Side chains at the interface of a minibinder and a NUDIX domain protein

The binder covers a patch of the target where a short helix, several strand residues and their neighboring loops meet. Aromatic side chains lie in this patch alongside basic residues, acidic loops and backbone groups available for hydrogen bonding. The target is a NUDIX domain-containing protein from Streptomycetaceae, and the design is a helical minibinder of 72 residues.

Target sequence: MAPSTRKDSDTCAPTYSPSPDFPKQGESTCKVTRRRVSGVALFLNESGKVLLVKPNDTCDDGWTLPGGGTYASETPHEAARRGVREQTGLTLSGIELLAVDSTPTNRKQDAVEGITFVFRGWTIPRTGESALQEAELDAYGFVPLARLSNYVRPCQERRIRAATAAAKTGRTAYLVWGQPAV

Starting binder sequence: QKKLDEPTEERARKINYMPDPKKGRELLIKLAKKVFTPEEYKEFMKAAKKRKGRSGFFLLYPFFFELVDRRQ

Predicted complex (target, then binder):
């Protein structure tokens, strides 16, 4: 009887290790800075309305793109796919990146810095909208761009608008607090 | 094309961020009574009766704006 043993030499080593050693210029002792990483997806319907959800665990942040924070060992795309599936039943199949948004600490809310990856979803046909409605999913909506300020905070609105523009141009947006970095 | 005035828009945004969806629902119904015609309000309340609980508010909030945006 021959035992089957997986050898450690089959493990692929990472090609680089990110260095968190440069959180601030001029700091004499480098601190490891933790950032929350999230993956979300932009789905539009045929009218150009944005699919938003109201997750149960959101602490008064309003509506958001479907997706969520990464679990351990999860890439941002894996988190987006999981969150989209859980919240909408849709499957995020593509990996096209529309935006990366670096969110600084919120001084008023002591919020942890974060990085959100926005992936492109497909255009949802009217039959897909009907399927969402028939499934009686809790908190989703197709929101016209003109109404974003009624659903999301200003930084999220800028993020969504930039991602929508990136979907048209094919150029991924690099954002800081929803604003293009310049 | 002015669908709601700015103080009313700000009021709707505050309702969106209410921590208690039951309170959010109550405030949205009060706002709807103030801003809708009787015919619009009847349609809004028909939808509100179908949608109760936490998910009822979150589905009703988009419907509120659908009715506002139908105005020509």
């Amino acid at each position: 009887m021959a035992p089957s043993t997986r050898k450690d030499s089959d493990t692929c080593a990472p090609t680089y290790s990110p260095s968190p050693d440069f959180p601030k210029q001029g700091e004499s002792t480098c601190k490891v800075t933790r950032r929350r990483v999230s993956g979300v997806a932009l789905f539009l319907n045929e009218s150009g309305k944005v699919l938003l959800v109201k997750p149960n665990d959101t602490c008064d942040d309003g509506w958001t793109l479907p997706g969520g924070g990464t679990y351990a060992s999860e890439t941002p795309h894996e988190a987006a796919r999981r969150g989209v599936r859980e919240q909408t039943g849709l499957t995020l199949s593509g990996i096209e990146l529309l935006a990366v948004d670096s969110t600084p600490t919120n001084r008023k809310q002591d919020a942890v810095e974060g990085i959100t990856f926005v992936f492109r979803g497909w255009t949802i046909p009217r039959t897909g909208e009907s399927a969402l409605q028939e499934a009686e999913l809790d908190a989703y909506g197709f929101v016209p761009l003109a109404r974003l300020s009624n659903y999301v905070r200003p930084c999220q609105e800028r993020r969504i608008r930039a991602a929508t523009a990136a979907a048209k141009t094919g150029r991924t947006a690099y954002l800081v607090w929803g604003q293009p970095a310049v | 094309q002015k669908k709601l005035d700015e103080p009313t828009e700000e009021r709707a945004r505050k309702i969106n961020y209410m921590p208690d969806p039951k309170k959010g629902r109550e405030l949205l119904i009060k706002l709807a009574k103030k801003v809708f015609t009787p015919e619009e309000y009847k349609e809004f309340m028909k939808a509100a009766k179908k949608r109760k609980g936490r998910s009822g508010f979150f589905l009703l909030y988009p419907f509120f704006f659908e009715l506002v945006d139908r105005r020509q």

All structures here are predictions, and the outcomes are computed from them rather than measured.

The starting binder meets the target mainly through helices 1 and 4. On helix 1, Glu9 forms a salt bridge with target Arg147 and a hydrogen bond with target Asn150, while Arg13, Asn16 and Tyr17 lie along the target segment from Ser149 to Arg153. On helix 4, Phe58, Tyr61, Pro62 and Phe65 cover the area around target Trp63 and Tyr151, and Asp69 pairs with target Arg147. Each variant is made from, and compared with, the best design so far, called the template. Mutations always refer to the binder.

1. Y17F+F58H is predicted to be neutral. Binder Tyr17 lies against target Asp60, Asp61, Gly62 and Arg153 and hydrogen bonds to the backbone of Val152 and Arg153. Phenylalanine occupies much the same place but, lacking the hydroxyl, loses those bonds. On helix 4, His58 touches target Lys54, Trp63 and Ala139, as Phe58 does. Elsewhere, binder Arg13 and Asn16 gain hydrogen bonds to the target backbone, and binder Phe65 loses contact with target Tyr151. Gains and losses may offset one another, and the starting design remains the template.

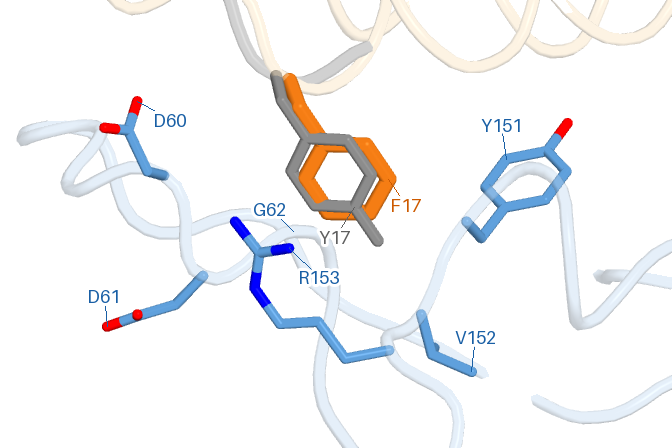
Y17F is shown with the old side chain in gray, the new one in orange, and target residues including Asp61, Gly62, Val152 and Arg153 in blue. These views use one predicted model apiece and draw its polar contacts as dashes; the text counts only contacts that most of the models share.

2. E9W+F58Y ranks far worse than the template. The variant cannot be placed reliably on the target, so its contacts are unknown. Tryptophan removes the negative charge that Glu9 offers to target Arg147, while tyrosine adds a hydroxyl to a ring resting against target Lys54, Trp63 and Ala139. Lost charge pairing or crowding could each be responsible, and neither mutation is kept.

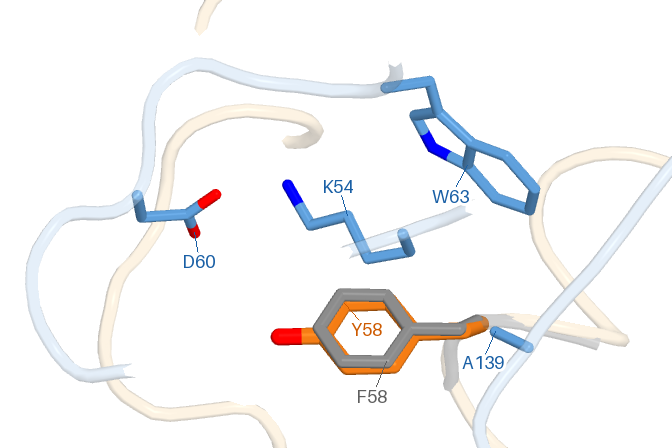
F58Y is shown beside target Lys54, Asp60, Trp63 and Ala139.

3. E9D+V68W scores far below the template and is dropped. With no dependable model of the complex, only the old contacts offer clues. Aspartate retains the charge of Glu9 but is one methylene shorter, so it may reach target Arg147 and Asn150 poorly. Val68, on helix 4, only grazes that same arginine, and a bulky tryptophan could crowd it. The two effects cannot be separated.

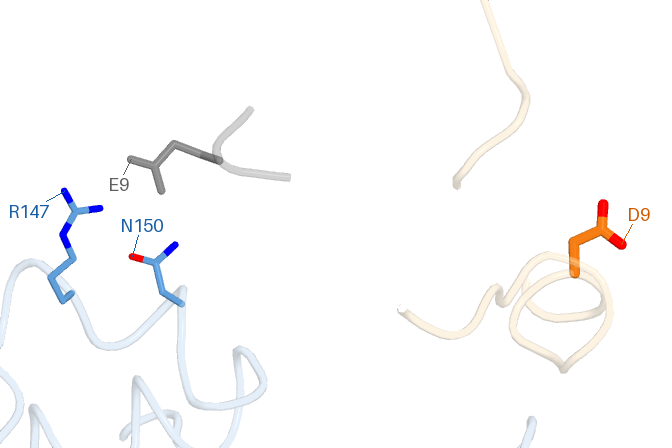
E9D is overlaid on the template's pose, near target Arg147 and Asn150.

4. R13V+P62E is predicted to be strongly deleterious. In the template, Arg13 rests against target Ser149 and Asn150, and Pro62 against target Trp63 and Tyr151. The variant's placement is uncertain. Valine is much shorter than arginine and less favorable in a helix, and glutamate may pay a price for shedding water beside two aromatic rings. Either could account for the result, and the template stands.

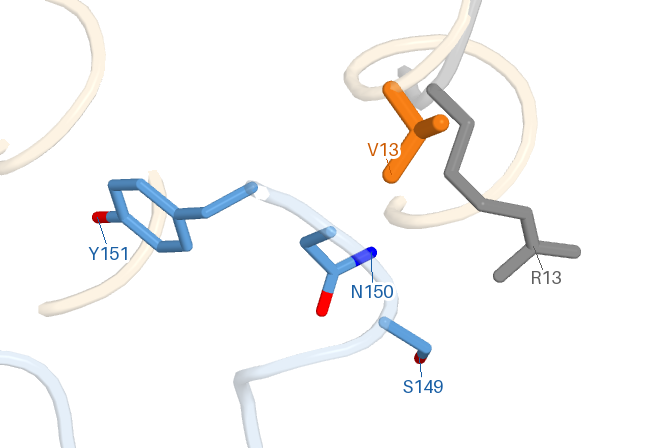
R13V appears on the template's pose with target Ser149, Asn150 and Tyr151.

5. With E9D+Y61W, the design ranks far worse. Binder Tyr61, on helix 4, contacts target Asn150 and Tyr151 and hydrogen bonds to the Asn150 backbone. Tryptophan is larger and holds its hydrogen bond donor in a different place, so it may not reproduce this fit, though no trustworthy pose is available to check. E9D again has a partner mutation, leaving its own effect unresolved. Both are discarded.

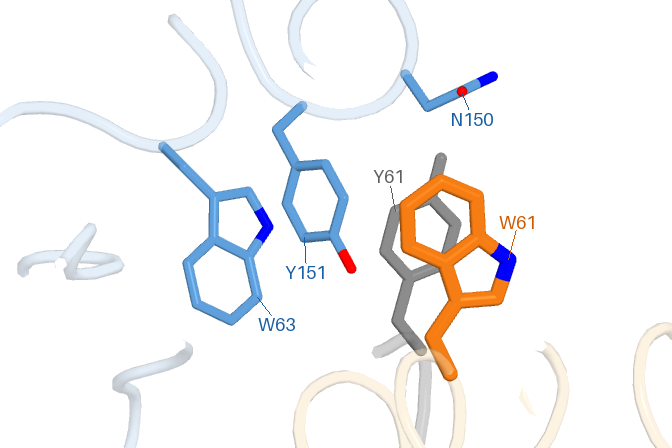
Y61W is superimposed on the template's pose beside target Trp63, Asn150 and Tyr151.

6. E9G+F58Y is predicted to be very harmful, and the template is unchanged. No well-defined complex emerges. Glycine removes the side chain that engages target Arg147 and Asn150 and may also loosen helix 1, while Tyr58 again brings a hydroxyl to the site by target Trp63 and Ala139. Every replacement of Glu9 so far accompanies a large drop, which suggests that the glutamate matters, but none isolates it.

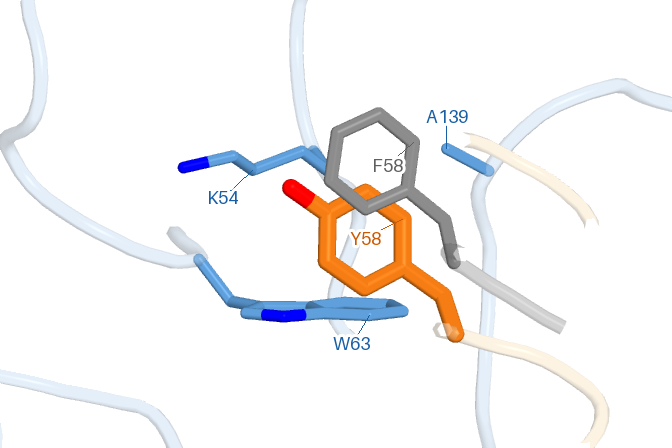
F58Y is laid onto the template's pose among target Lys54, Trp63 and Ala139.

7. S55R+F58H ranks better, and the variant becomes the template. On helix 4, Ser55 contacts only target Asp138. Arg55 extends across target Glu136, Asp138 and Ala139 and hydrogen bonds to the backbone of Leu137. A long, positive side chain plausibly suits this acidic loop, although no salt bridge is seen. His58 preserves the contacts of Phe58 with target Lys54, Trp63 and Ala139. The new contacts come from the arginine, but neither mutation is tested alone, so the gain belongs to the pair.

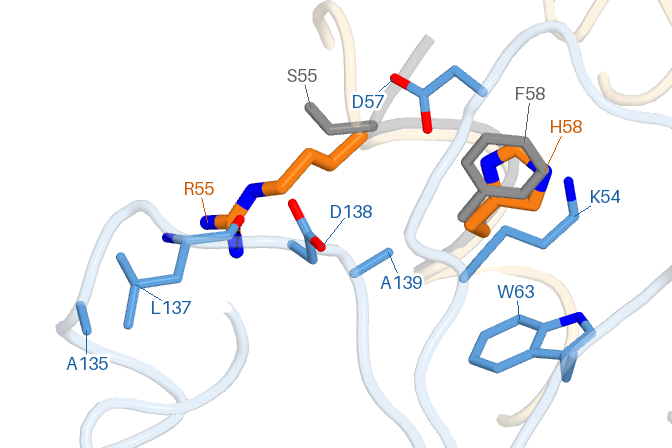
S55R and F58H are shown with target residues including Lys54, Trp63, Leu137, Asp138 and Ala139.

8. P21V scores about level with the template and is not carried forward. Position 21 lies in binder helix 2, where neither proline nor valine makes a lasting contact with the target. The two residues constrain the backbone differently, but that seems to matter little to the modelled interface.

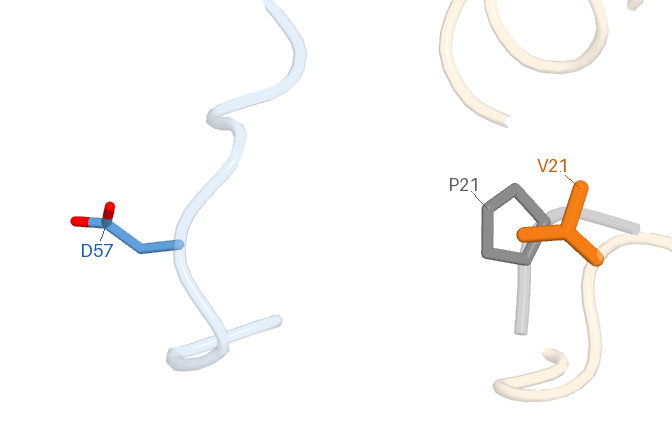
P21V is shown with target Asp57.

9. K22D is predicted to be beneficial and joins the template. Neither Lys22 nor Asp22, also in helix 2, touches the target consistently, so the contacts do not explain the gain. Aspartate near the start of a helix can interact favorably with the helix dipole, and it also lowers the positive charge of this lysine-rich binder. Both explanations are conjecture.

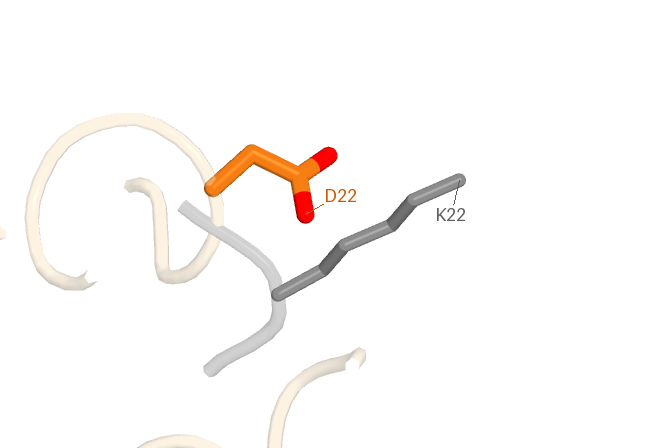
K22D is shown with no target residue close enough to be drawn.

10. R13H+H58Y scores far below the new template and is set aside. The variant has no reliable position on the target. Histidine lacks the reach and dependable charge of Arg13, which lies against target Ser149 and Asn150. Tyrosine enlarges His58, which in this template contacts target Lys54 and Ala139. Tyr58 has now appeared in three poorly ranked variants, each time with a helix 1 mutation that could itself explain the loss.

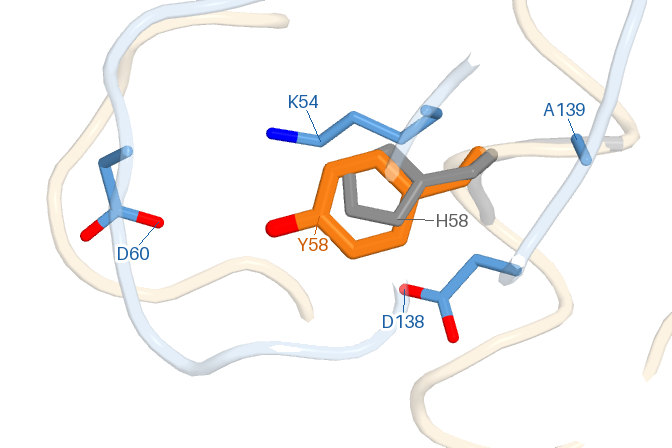
H58Y is overlaid on the template's pose near target Lys54, Asp60, Asp138 and Ala139.

11. R13N ranks far worse, so the template keeps its arginine. Here a single mutation is enough to leave the binder's placement uncertain. Asparagine is polar but short and uncharged, and it may be unable to cover target Ser149 and Asn150 as Arg13 does. This sensitivity makes position 13 a plausible contributor to the losses in variants 4 and 10.

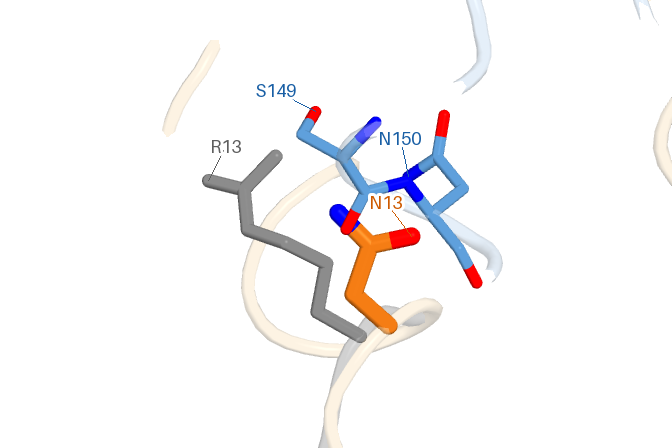
R13N is placed on the template's pose next to target Ser149 and Asn150.

12. L27A+R54K is predicted to be harmless, but brings no clear gain and is not adopted. Position 27, in helix 2, has no persistent target contact as either leucine or alanine. On helix 4, binder Arg54 only brushes target Asp57 and Thr58, whereas the lysine replacing it hydrogen bonds to the backbone of target Asn56. Retaining a positive charge beside this acidic loop may be why the exchange is tolerated. An added hydrogen bond need not improve a design's rank.

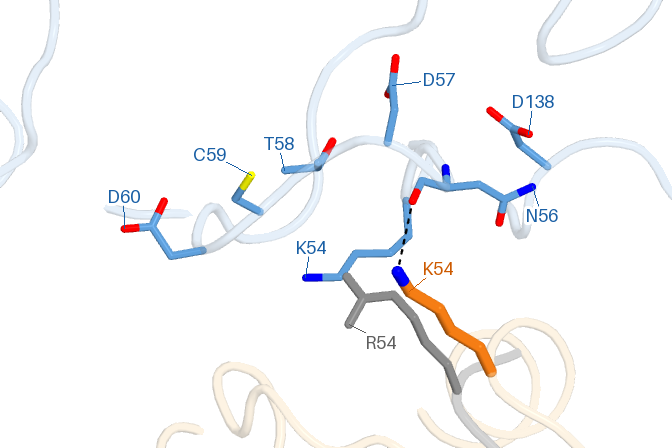
The binder's R54K is shown with target residues including Asn56, Asp57, Thr58 and Asp60.

13. R13Q is predicted to be strongly deleterious and is rejected. Glutamine is longer than asparagine and better suited to a helix, yet it too gives no dependable complex in place of the Arg13 contacts with target Ser149 and Asn150. Poor helix formation is therefore unlikely to be the whole explanation. Valine, histidine, asparagine and glutamine all lack arginine's length and full positive charge, and either property may be what counts.

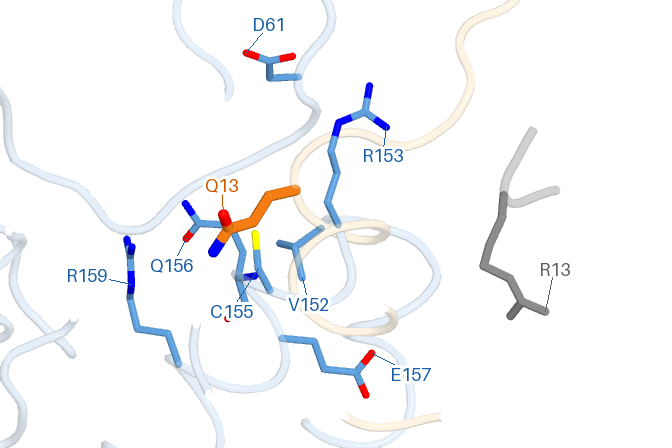
R13Q is superimposed on the template's pose, with target residues including Val152, Arg153, Gln156 and Glu157.

14. For N16W+R55V, the design scores far below the template, which is retained. Binder Asn16, on helix 1, hydrogen bonds to the backbone of target Asn150 and Tyr151, and binder Arg55 to that of target Leu137. Tryptophan may be too large for the first site, and a valine side chain cannot hydrogen bond at the second. The variant's pose is unresolved, as is each mutation's share of the loss.

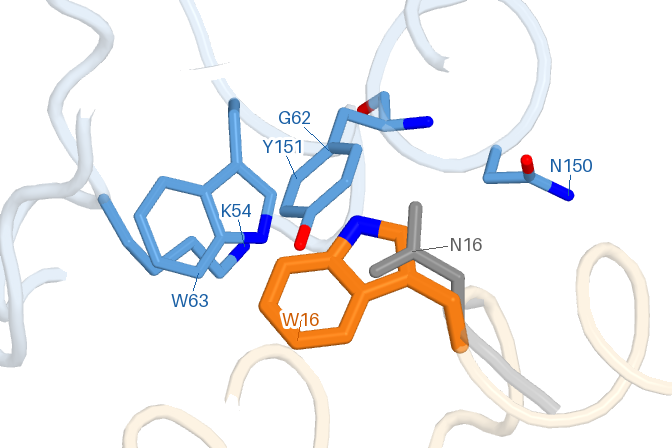
N16W is laid onto the template's pose among target Lys54, Gly62, Trp63, Asn150 and Tyr151.

15. Q1L+P62H ranks far better, and both mutations are kept. At the binder's N terminus, Gln1 only skims target Pro144 and Arg147, while Leu1 settles against the nonpolar ring of Pro144. On helix 4, His62 retains the contacts of proline with target Trp63 and Tyr151, reaches Gly141 and hydrogen bonds to Tyr151. Binder Arg54 also gains contact with target Asp57. A polar ring may suit this aromatic site better than the charged glutamate of variant 4, but neither variant isolates position 62, and Leu1 may share in the gain.

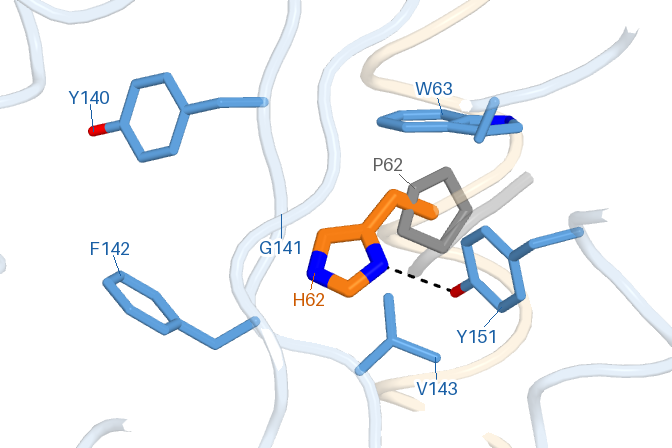
P62H is shown with target residues including Trp63, Gly141 and Tyr151.

The best design overall is variant 15, which carries Q1L+K22D+S55R+F58H+P62H and ranks far better than the starting binder.

Final binder sequence: LKKLDEPTEERARKINYMPDPDKGRELLIKLAKKVFTPEEYKEFMKAAKKRKGRRGFHLLYHFFFELVDRRQ

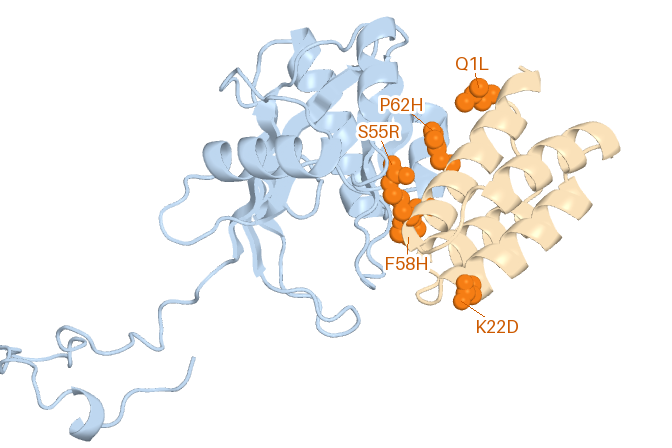
The whole final complex is shown with the target in pale blue, the binder in pale orange and the side chains that differ from the start as orange spheres.

The predictions favor a binder that covers target Trp63 and Tyr151 with rings and surrounds them with polar contacts. On helix 4, His58, Tyr61, His62 and Phe65 supply the rings, with Tyr61 and His62 also making hydrogen bonds. Acidic binder residues at 9 and 69 pair with target Arg147. A compact amide at 16 and a long arginine at 55 bond to the target backbone, and an aromatic residue at 17 lies over target Asp61 and Gly62, where its hydroxyl appears dispensable. At the margin, the favored design has leucine at 1 against target Pro144, and away from the interface it has aspartate at 22.

The clearest thing to avoid, according to the predictions, is replacing binder Arg13 with a shorter, neutral residue, even though that arginine is not among the final model's main contacts. They also disfavor variants that lose Glu9, or that carry tyrosine at 58, glutamate at 62, valine at 55 or tryptophan at 16, 61 or 68, although these cautions rest only on paired mutations.